A phenylalanine sits at the middle of this site on glyoxalase, on a β-strand whose backbone is open to pairing with another strand. Hydrophobic side chains flank it, and acidic ones line the rim. The binder is a 66-residue miniprotein. Every structure and outcome here comes from computation, and no affinity has been measured.

Target sequence: MTQKIRSLRPFIGAKDYAVSRSFYRAFGFTEIVLSSAMSLFTLGGVSFYLQDAYVADWVDNTMLFLEVEDVEQYWQELTALDLPGRFSGVKLVPIREEVWGREGFVHDPAGVLWHIGEFNQG

Starting binder: MRTRVDVDPEGGYLLIIITFTDDDGNEYVFSVVAWVSSSVSDELLRAFIERLKEYALERVEWKRRQ

In the starting model, the binder's third strand pairs with the target from Asn61 to Glu67, passing that phenylalanine, Phe65. The binder's helix lies across target Met63, Phe65, Trp100 and Phe119. Each mutant is made from the best design so far, the incumbent, and compared with it.

## Positions 40 and 47

Introducing valine 40 to methionine and alanine 47 to tryptophan sharply lowers predicted affinity. In the incumbent, binder Val40 rests against target Phe119, while Ala47 just grazes target Val99 and Trp100. The mutant cannot be placed reliably on the target. Both side chains grow, so crowding is plausible, but either could be responsible. The starting design stays.

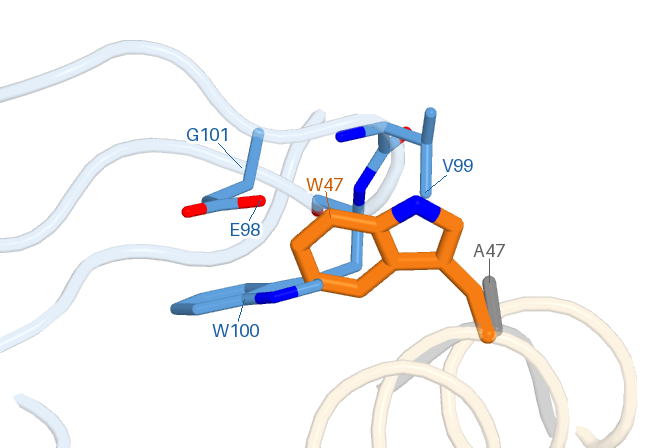
Alanine 47 to tryptophan, laid onto the earlier design's pose, with the old side chain gray, the new one orange, and target Glu98, Val99 and Trp100 blue. Here and below, any dashes link polar atoms that lie close in one sampled model; some don't hold up in repeat predictions, and the text doesn't count them.

## Position 48

What phenylalanine 48 to tyrosine does, basically, is cut predicted binding severely. Binder Phe48 nestles among target Phe65, Trp100 and Phe119, and with tyrosine no convincing complex forms. The only addition is a hydroxyl, which suggests that this aromatic pocket has no room for it or cannot repay the cost of burying it.

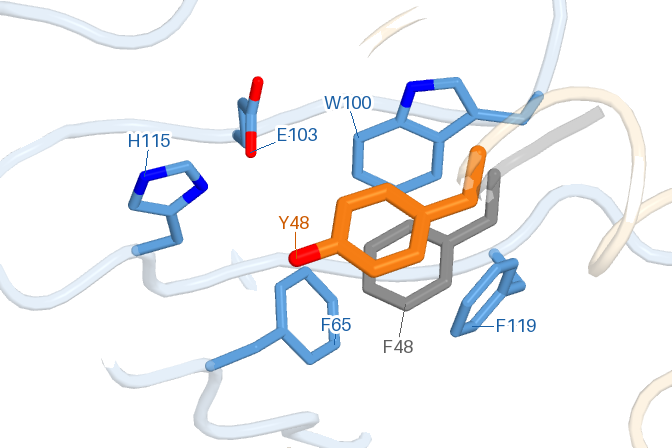
Phenylalanine 48 to tyrosine, among target Phe65, Trp100 and Phe119.

## Position 30

If phenylalanine 30 to glutamine is engineered into the binder, the target is expected to find it a tighter partner. The ring lies against target Asn61 and Met63. Glutamine keeps the Asn61 contact and hydrogen-bonds to the backbone of target Asp60, so an amide seems to suit this polar edge. Elsewhere, binder Arg51 picks up target Trp100 and binder Arg59 picks up Thr62 and Met63, while binder Ser31 loses its hydrogen bond to Thr62. This mutant becomes the incumbent.

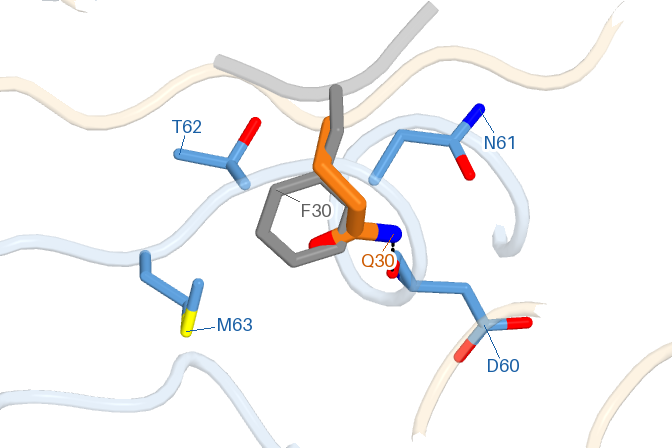
Phenylalanine 30 to glutamine, beside target Asp60, Asn61, Thr62 and Met63.

## Positions 35 and 63

The mutant with tryptophan 35 to alanine and lysine 63 to arginine is, by prediction, a weaker binder than the incumbent. Alanine preserves the backbone hydrogen bonds to target Phe65 and Glu67 but gives up the indole's packing against Pro10, Val46, Leu64 and Trp114. Binder Arg63 still hydrogen-bonds to target Asn61 but lacks the lysine's salt bridge to Asp57. Either loss could matter, and neither change is kept.

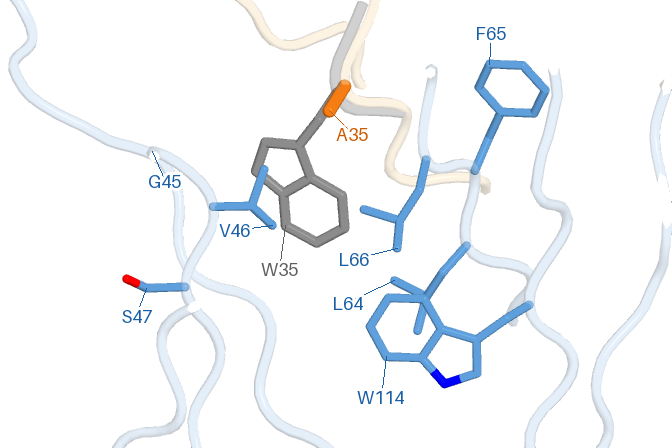
Tryptophan 35 to alanine, with target Val46, Leu64, Leu66 and Trp114.

## Position 48 with Gln30 in place

Given phenylalanine 48 to tyrosine, the current incumbent is predicted to bind far less readily. The phenylalanine's contacts with target Phe65, Trp100 and Phe119 again give way to a complex too uncertain to interpret. Evidently binder Gln30 does not compensate for the hydroxyl.

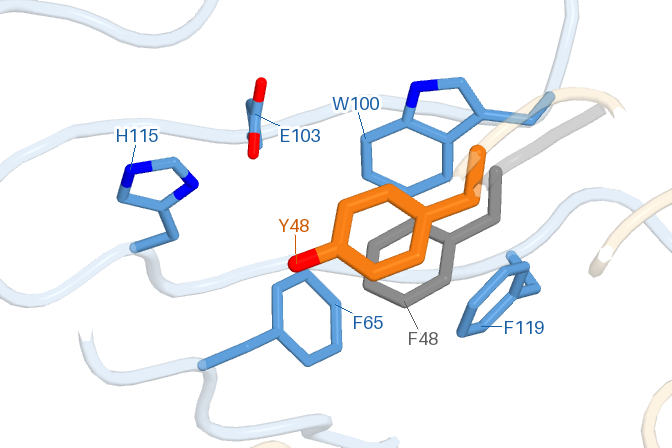
Phenylalanine 48 to tyrosine, with target Phe65, Trp100, Glu103, His115 and Phe119.

## Positions 11 and 55

Introducing glycine 11 to aspartate and tyrosine 55 to glutamine raises predicted affinity. In the incumbent, binder Tyr55 touches target Met63, Phe105 and His115 and hydrogen-bonds to Arg96, Glu98 and Glu103. Glutamine retains only the Glu103 bond. Binder position 11, in a loop, has no lasting contact before or after, although nearby Glu10 and Tyr13 gain packing on target Ile5 and Ser7, respectively. The contacts do not readily explain the gain, and neither change can be credited alone. Both are carried forward.

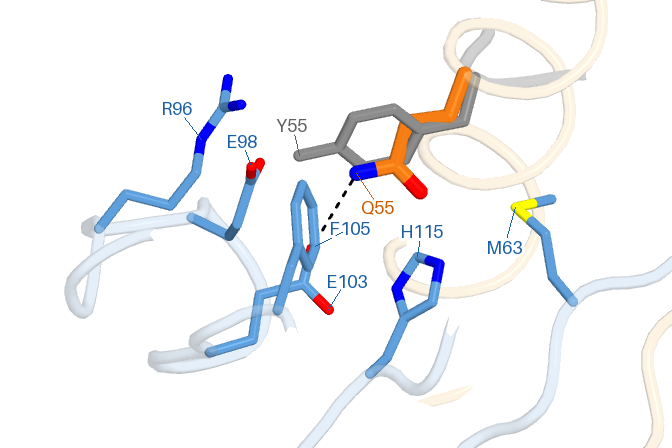
Tyrosine 55 to glutamine, near target Met63, Arg96, Glu98, Glu103, Phe105 and His115.

## Position 36

What valine 36 to serine does is greatly reduce modelled binding. Binder Val36, just past the end of the pairing strand, leans on target Phe65 and Phe119. Serine leaves both rings and only brushes Glu67, and binder Glu10 loses target Ile5. A small polar side chain is presumably poor cover for this aromatic surface.

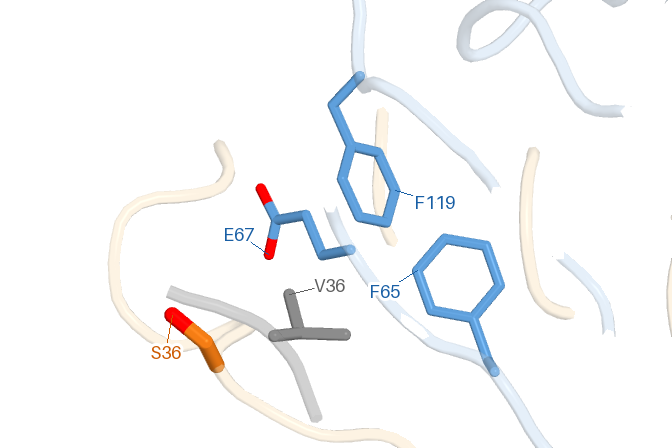
Valine 36 to serine, beside target Phe65, Glu67 and Phe119.

## Alanine at position 35

If tryptophan 35 to alanine is made on its own, the target is predicted to find the binder a looser partner. The backbone pairing survives, but packing against target Pro10, Val46, Leu64, Leu66 and Trp114 disappears, and binder Tyr13 lets go of target Ile5 and Ser7. A new hydrogen bond from binder Gln30 to target Asn61 does not make up the difference. This time the cost can be assigned to removing the indole.

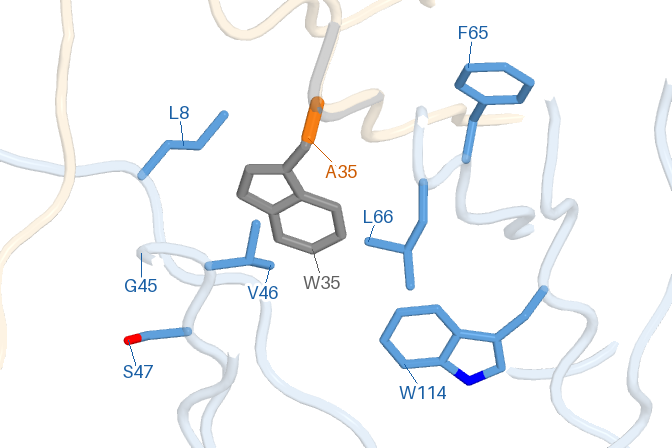
Tryptophan 35 to alanine, facing target Leu8, Val46, Leu66 and Trp114.

## Aspartate at position 35

Built from the same incumbent, the tryptophan 35 to aspartate mutant is computed to be much the weaker binder. Unlike the alanine mutant, it has no dependable docking arrangement. Beyond removing the indole, aspartate would put a charge against a hydrophobic patch, and it is a poor strand former, so the backbone pairing may suffer too.

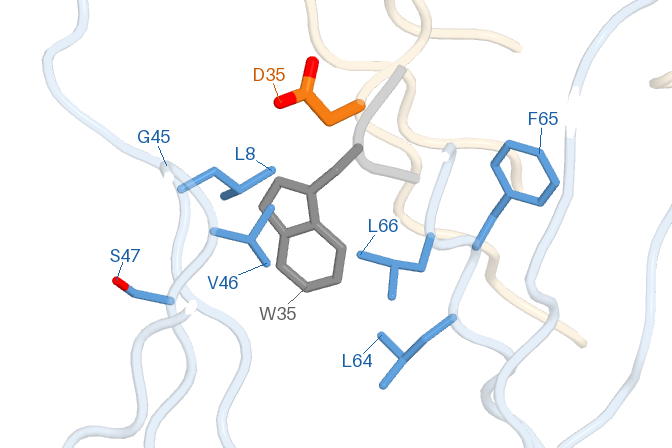
Tryptophan 35 to aspartate, with target Leu8, Val46, Leu64 and Leu66.

## Position 34

With alanine 34 to leucine, the binder is expected to engage the target far less readily. Binder Ala34 sits in the pairing strand with its methyl against target Phe65, and the leucine mutant finds no well-defined bound position. Leucine is hydrophobic too, so the likely problem is size, in a space where strand and helix both close around Phe65.

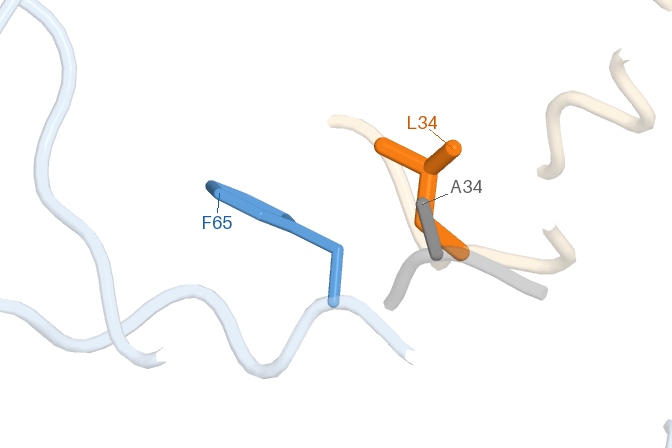
Alanine 34 to leucine, against target Phe65.

## Positions 14 and 40

Introducing leucine 14 to proline and valine 40 to leucine lowers predicted affinity. Binder Leu40 keeps valine's contact with target Phe119, binder Pro14 newly touches target Leu8, and binder Ser37 and Ser38 gain hydrogen bonds to target Glu67. Against that, binder Glu10 loses target Ile5, and Tyr13 loses both Ile5 and Ser7. Proline lacks a backbone NH and may distort the binder's second strand, though the changes are not separated here. Neither is kept.

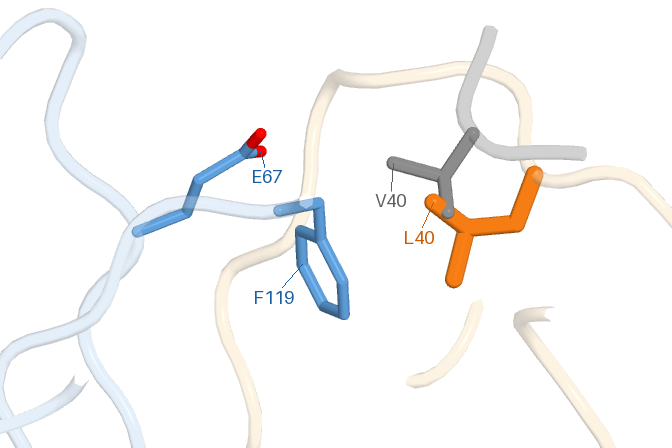
Valine 40 to leucine, near target Glu67 and Phe119.

## Positions 44 and 48

What leucine 44 to aspartate and phenylalanine 48 to isoleucine do together is reduce predicted binding drastically. Binder Leu44 lies on target Trp100, Phe119 and Asn120, a helical turn from where Phe48 fills the aromatic pocket. The mutant yields no trustworthy complex. A carboxylate on that surface and a smaller, branched residue in the pocket are both plausible causes.

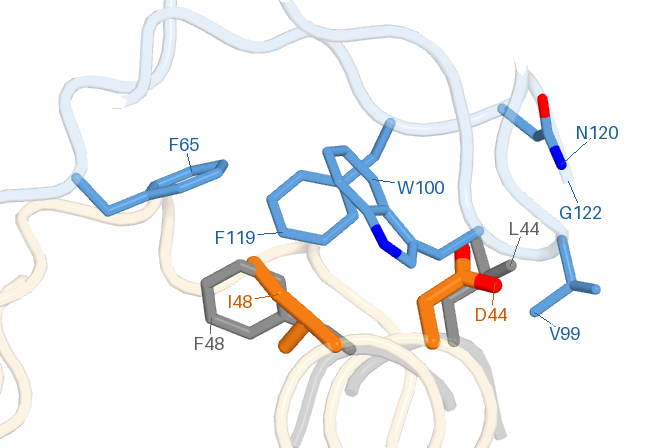
Leucine 44 to aspartate and phenylalanine 48 to isoleucine, with target Phe65, Trp100, Phe119 and Asn120.

## Positions 3 and 31

If threonine 3 to valine and serine 31 to threonine are engineered in, the target is predicted to gain a tighter partner. Binder position 3, in the first strand, has no stable target contact either way, and Thr31 makes the same backbone hydrogen bonds to target Asn61 and Met63 as serine. The contacts offer no explanation. Each new residue favors β-structure more than the old one, so a steadier sheet is possible. Both changes join the incumbent.

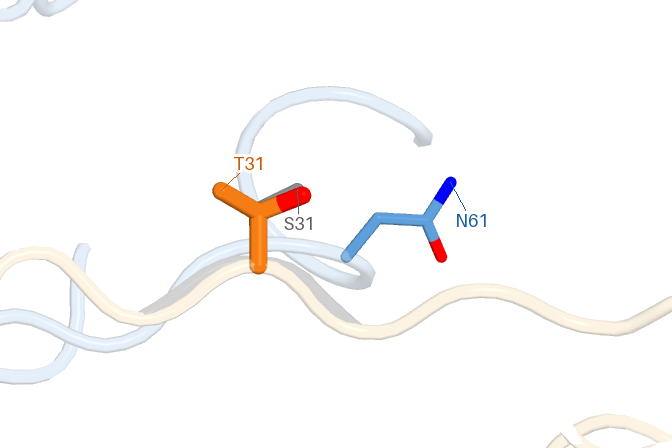
Serine 31 to threonine, beside target Asn61.

## Position 59

Set against this incumbent, the arginine 59 to leucine mutant is a far weaker binder in the calculation. From the helix, binder Arg59 hydrogen-bonds to the backbone of target Val59 and Thr62 and lies along Met63. Leucine scarcely reaches Met63, and its side chain cannot donate hydrogen bonds, which probably accounts for the drop. New contacts from binder Gln30 and Leu45 do not rescue it.

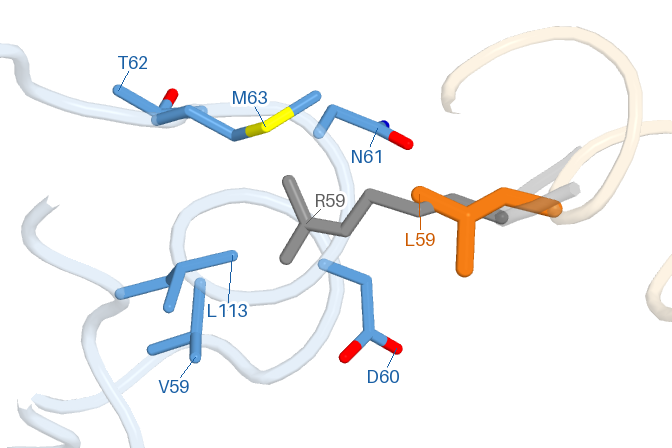
Arginine 59 to leucine, with target Val59, Asp60, Thr62 and Met63.

## Position 9

Carrying proline 9 to serine, the binder is predicted to bind more readily. Neither residue makes a persistent target contact from this spot in the first strand. The only contact gained is elsewhere, a hydrogen bond from binder Arg59 to the backbone of target Asp60. The effect is presumably indirect, perhaps through relief of proline's backbone constraint. This mutant takes over as incumbent.

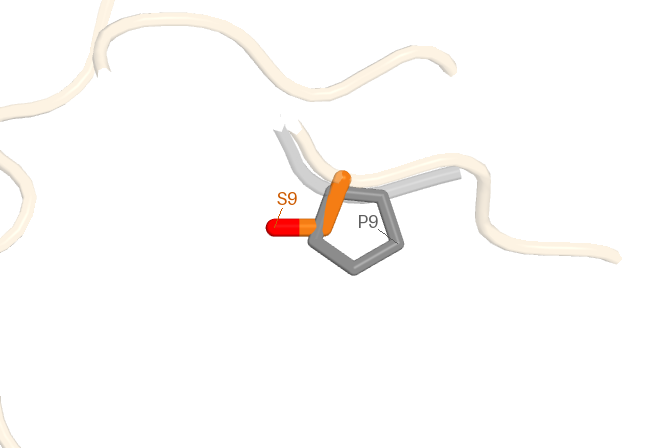
Proline 9 to serine, with no target residue close enough to be drawn.

## Isoleucine at position 35

Introducing tryptophan 35 to isoleucine lowers computed affinity steeply. Of the indole's contacts with target Pro10, Val46, Leu64 and Trp114, isoleucine keeps only Val46, and the backbone hydrogen bonds to Phe65 and Glu67 go as well. Alanine retains those bonds, which may be why it costs less. Hydrophobicity without a matching shape appears insufficient here.

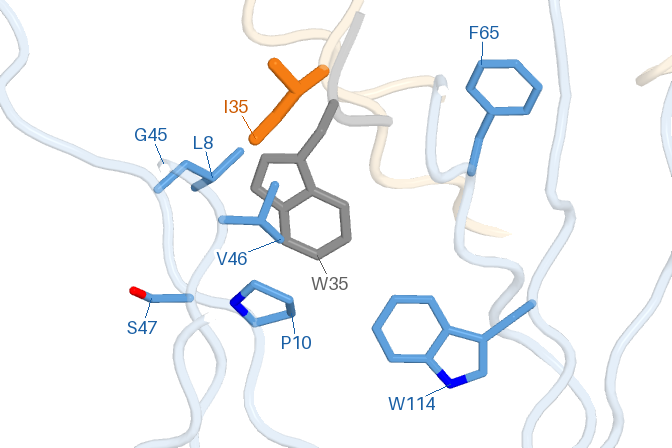
Tryptophan 35 to isoleucine, near target Pro10, Val46, Phe65 and Trp114.

## Positions 35 and 51

The basic effect of tryptophan 35 to alanine with arginine 51 to serine is to reduce predicted binding. Alanine again keeps the pairing and loses the packing. Binder Arg51 lies against target Glu98 and Trp100 and forms a salt bridge with Glu98, whereas serine only hydrogen-bonds to Trp100. Binder Tyr13 and Ala47 gain contacts with target Gly45 and Trp100, respectively. Since the alanine is costly by itself, the serine's share is unclear.

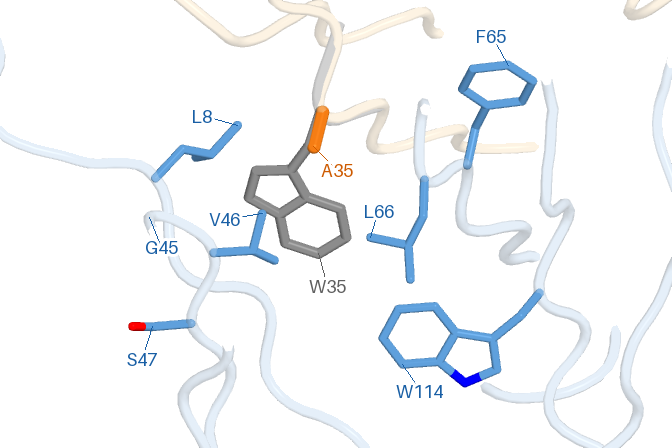
Tryptophan 35 to alanine, with target Gly45, Val46, Phe65 and Trp114.

## Positions 40 and 48

If valine 40 to alanine and phenylalanine 48 to valine are made together, the target is expected to find the binder a much looser partner. Both original side chains touch target Phe119, and Phe48 also meets target Phe65 and Trp100. The mutant has no credible placement, perhaps because the shorter side chains leave those rings poorly covered. The incumbent stands.

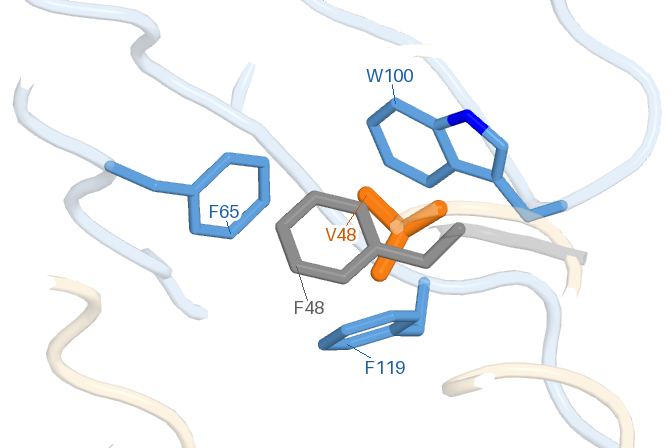
Phenylalanine 48 to valine, among target Phe65, Trp100 and Phe119.

## The best design

The best design of the series combines threonine 3 to valine, proline 9 to serine, glycine 11 to aspartate, phenylalanine 30 to glutamine, serine 31 to threonine and tyrosine 55 to glutamine. It is predicted to bind far better than the start, with a confidently modelled interface.

Final binder: MRVRVDVDSEDGYLLIIITFTDDDGNEYVQTVVAWVSSSVSDELLRAFIERLKEQALERVEWKRRQ

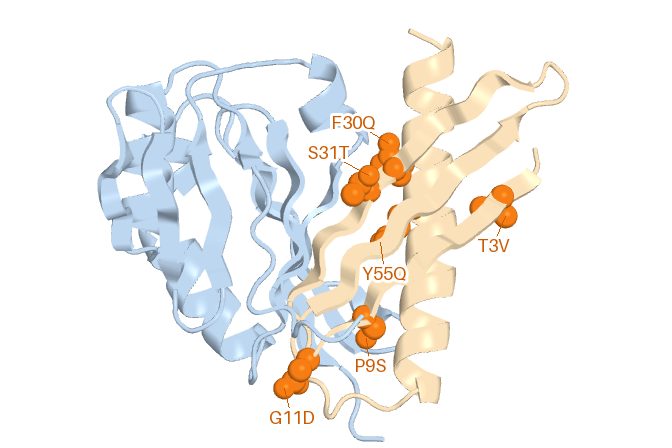
The whole final complex, with the target pale blue, the binder pale orange and the side chains that differ from the start as orange spheres.

## What this target wants

The predictions favor a binder strand that pairs with target Asn61 through Glu67, using the backbone of positions 31, 33 and 35. On that strand, they favor a small alanine at 34 against target Phe65 and tryptophan at 35 over target Pro10, Val46, Leu64 and Trp114. The target's aromatic cluster of Phe65, Trp100 and Phe119 is best served by phenylalanine at binder position 48 and valine at 36. Binder Val40 and Leu44 add hydrophobic cover, though neither is tested alone.

Toward the rim, the predictions favor polar binder side chains: Gln30 and Arg59 hydrogen-bonding to the target backbone around Asp60 and, less certainly, Arg51 and Gln55 facing target Glu98 and Glu103. Changes without direct contact, such as serine at binder position 9, can also help. The things to avoid in the binder are extra bulk at 34, a smaller or charged residue at 35, a hydroxyl at 36 or 48, a nonpolar replacement for Arg59 and, possibly, proline in the second strand.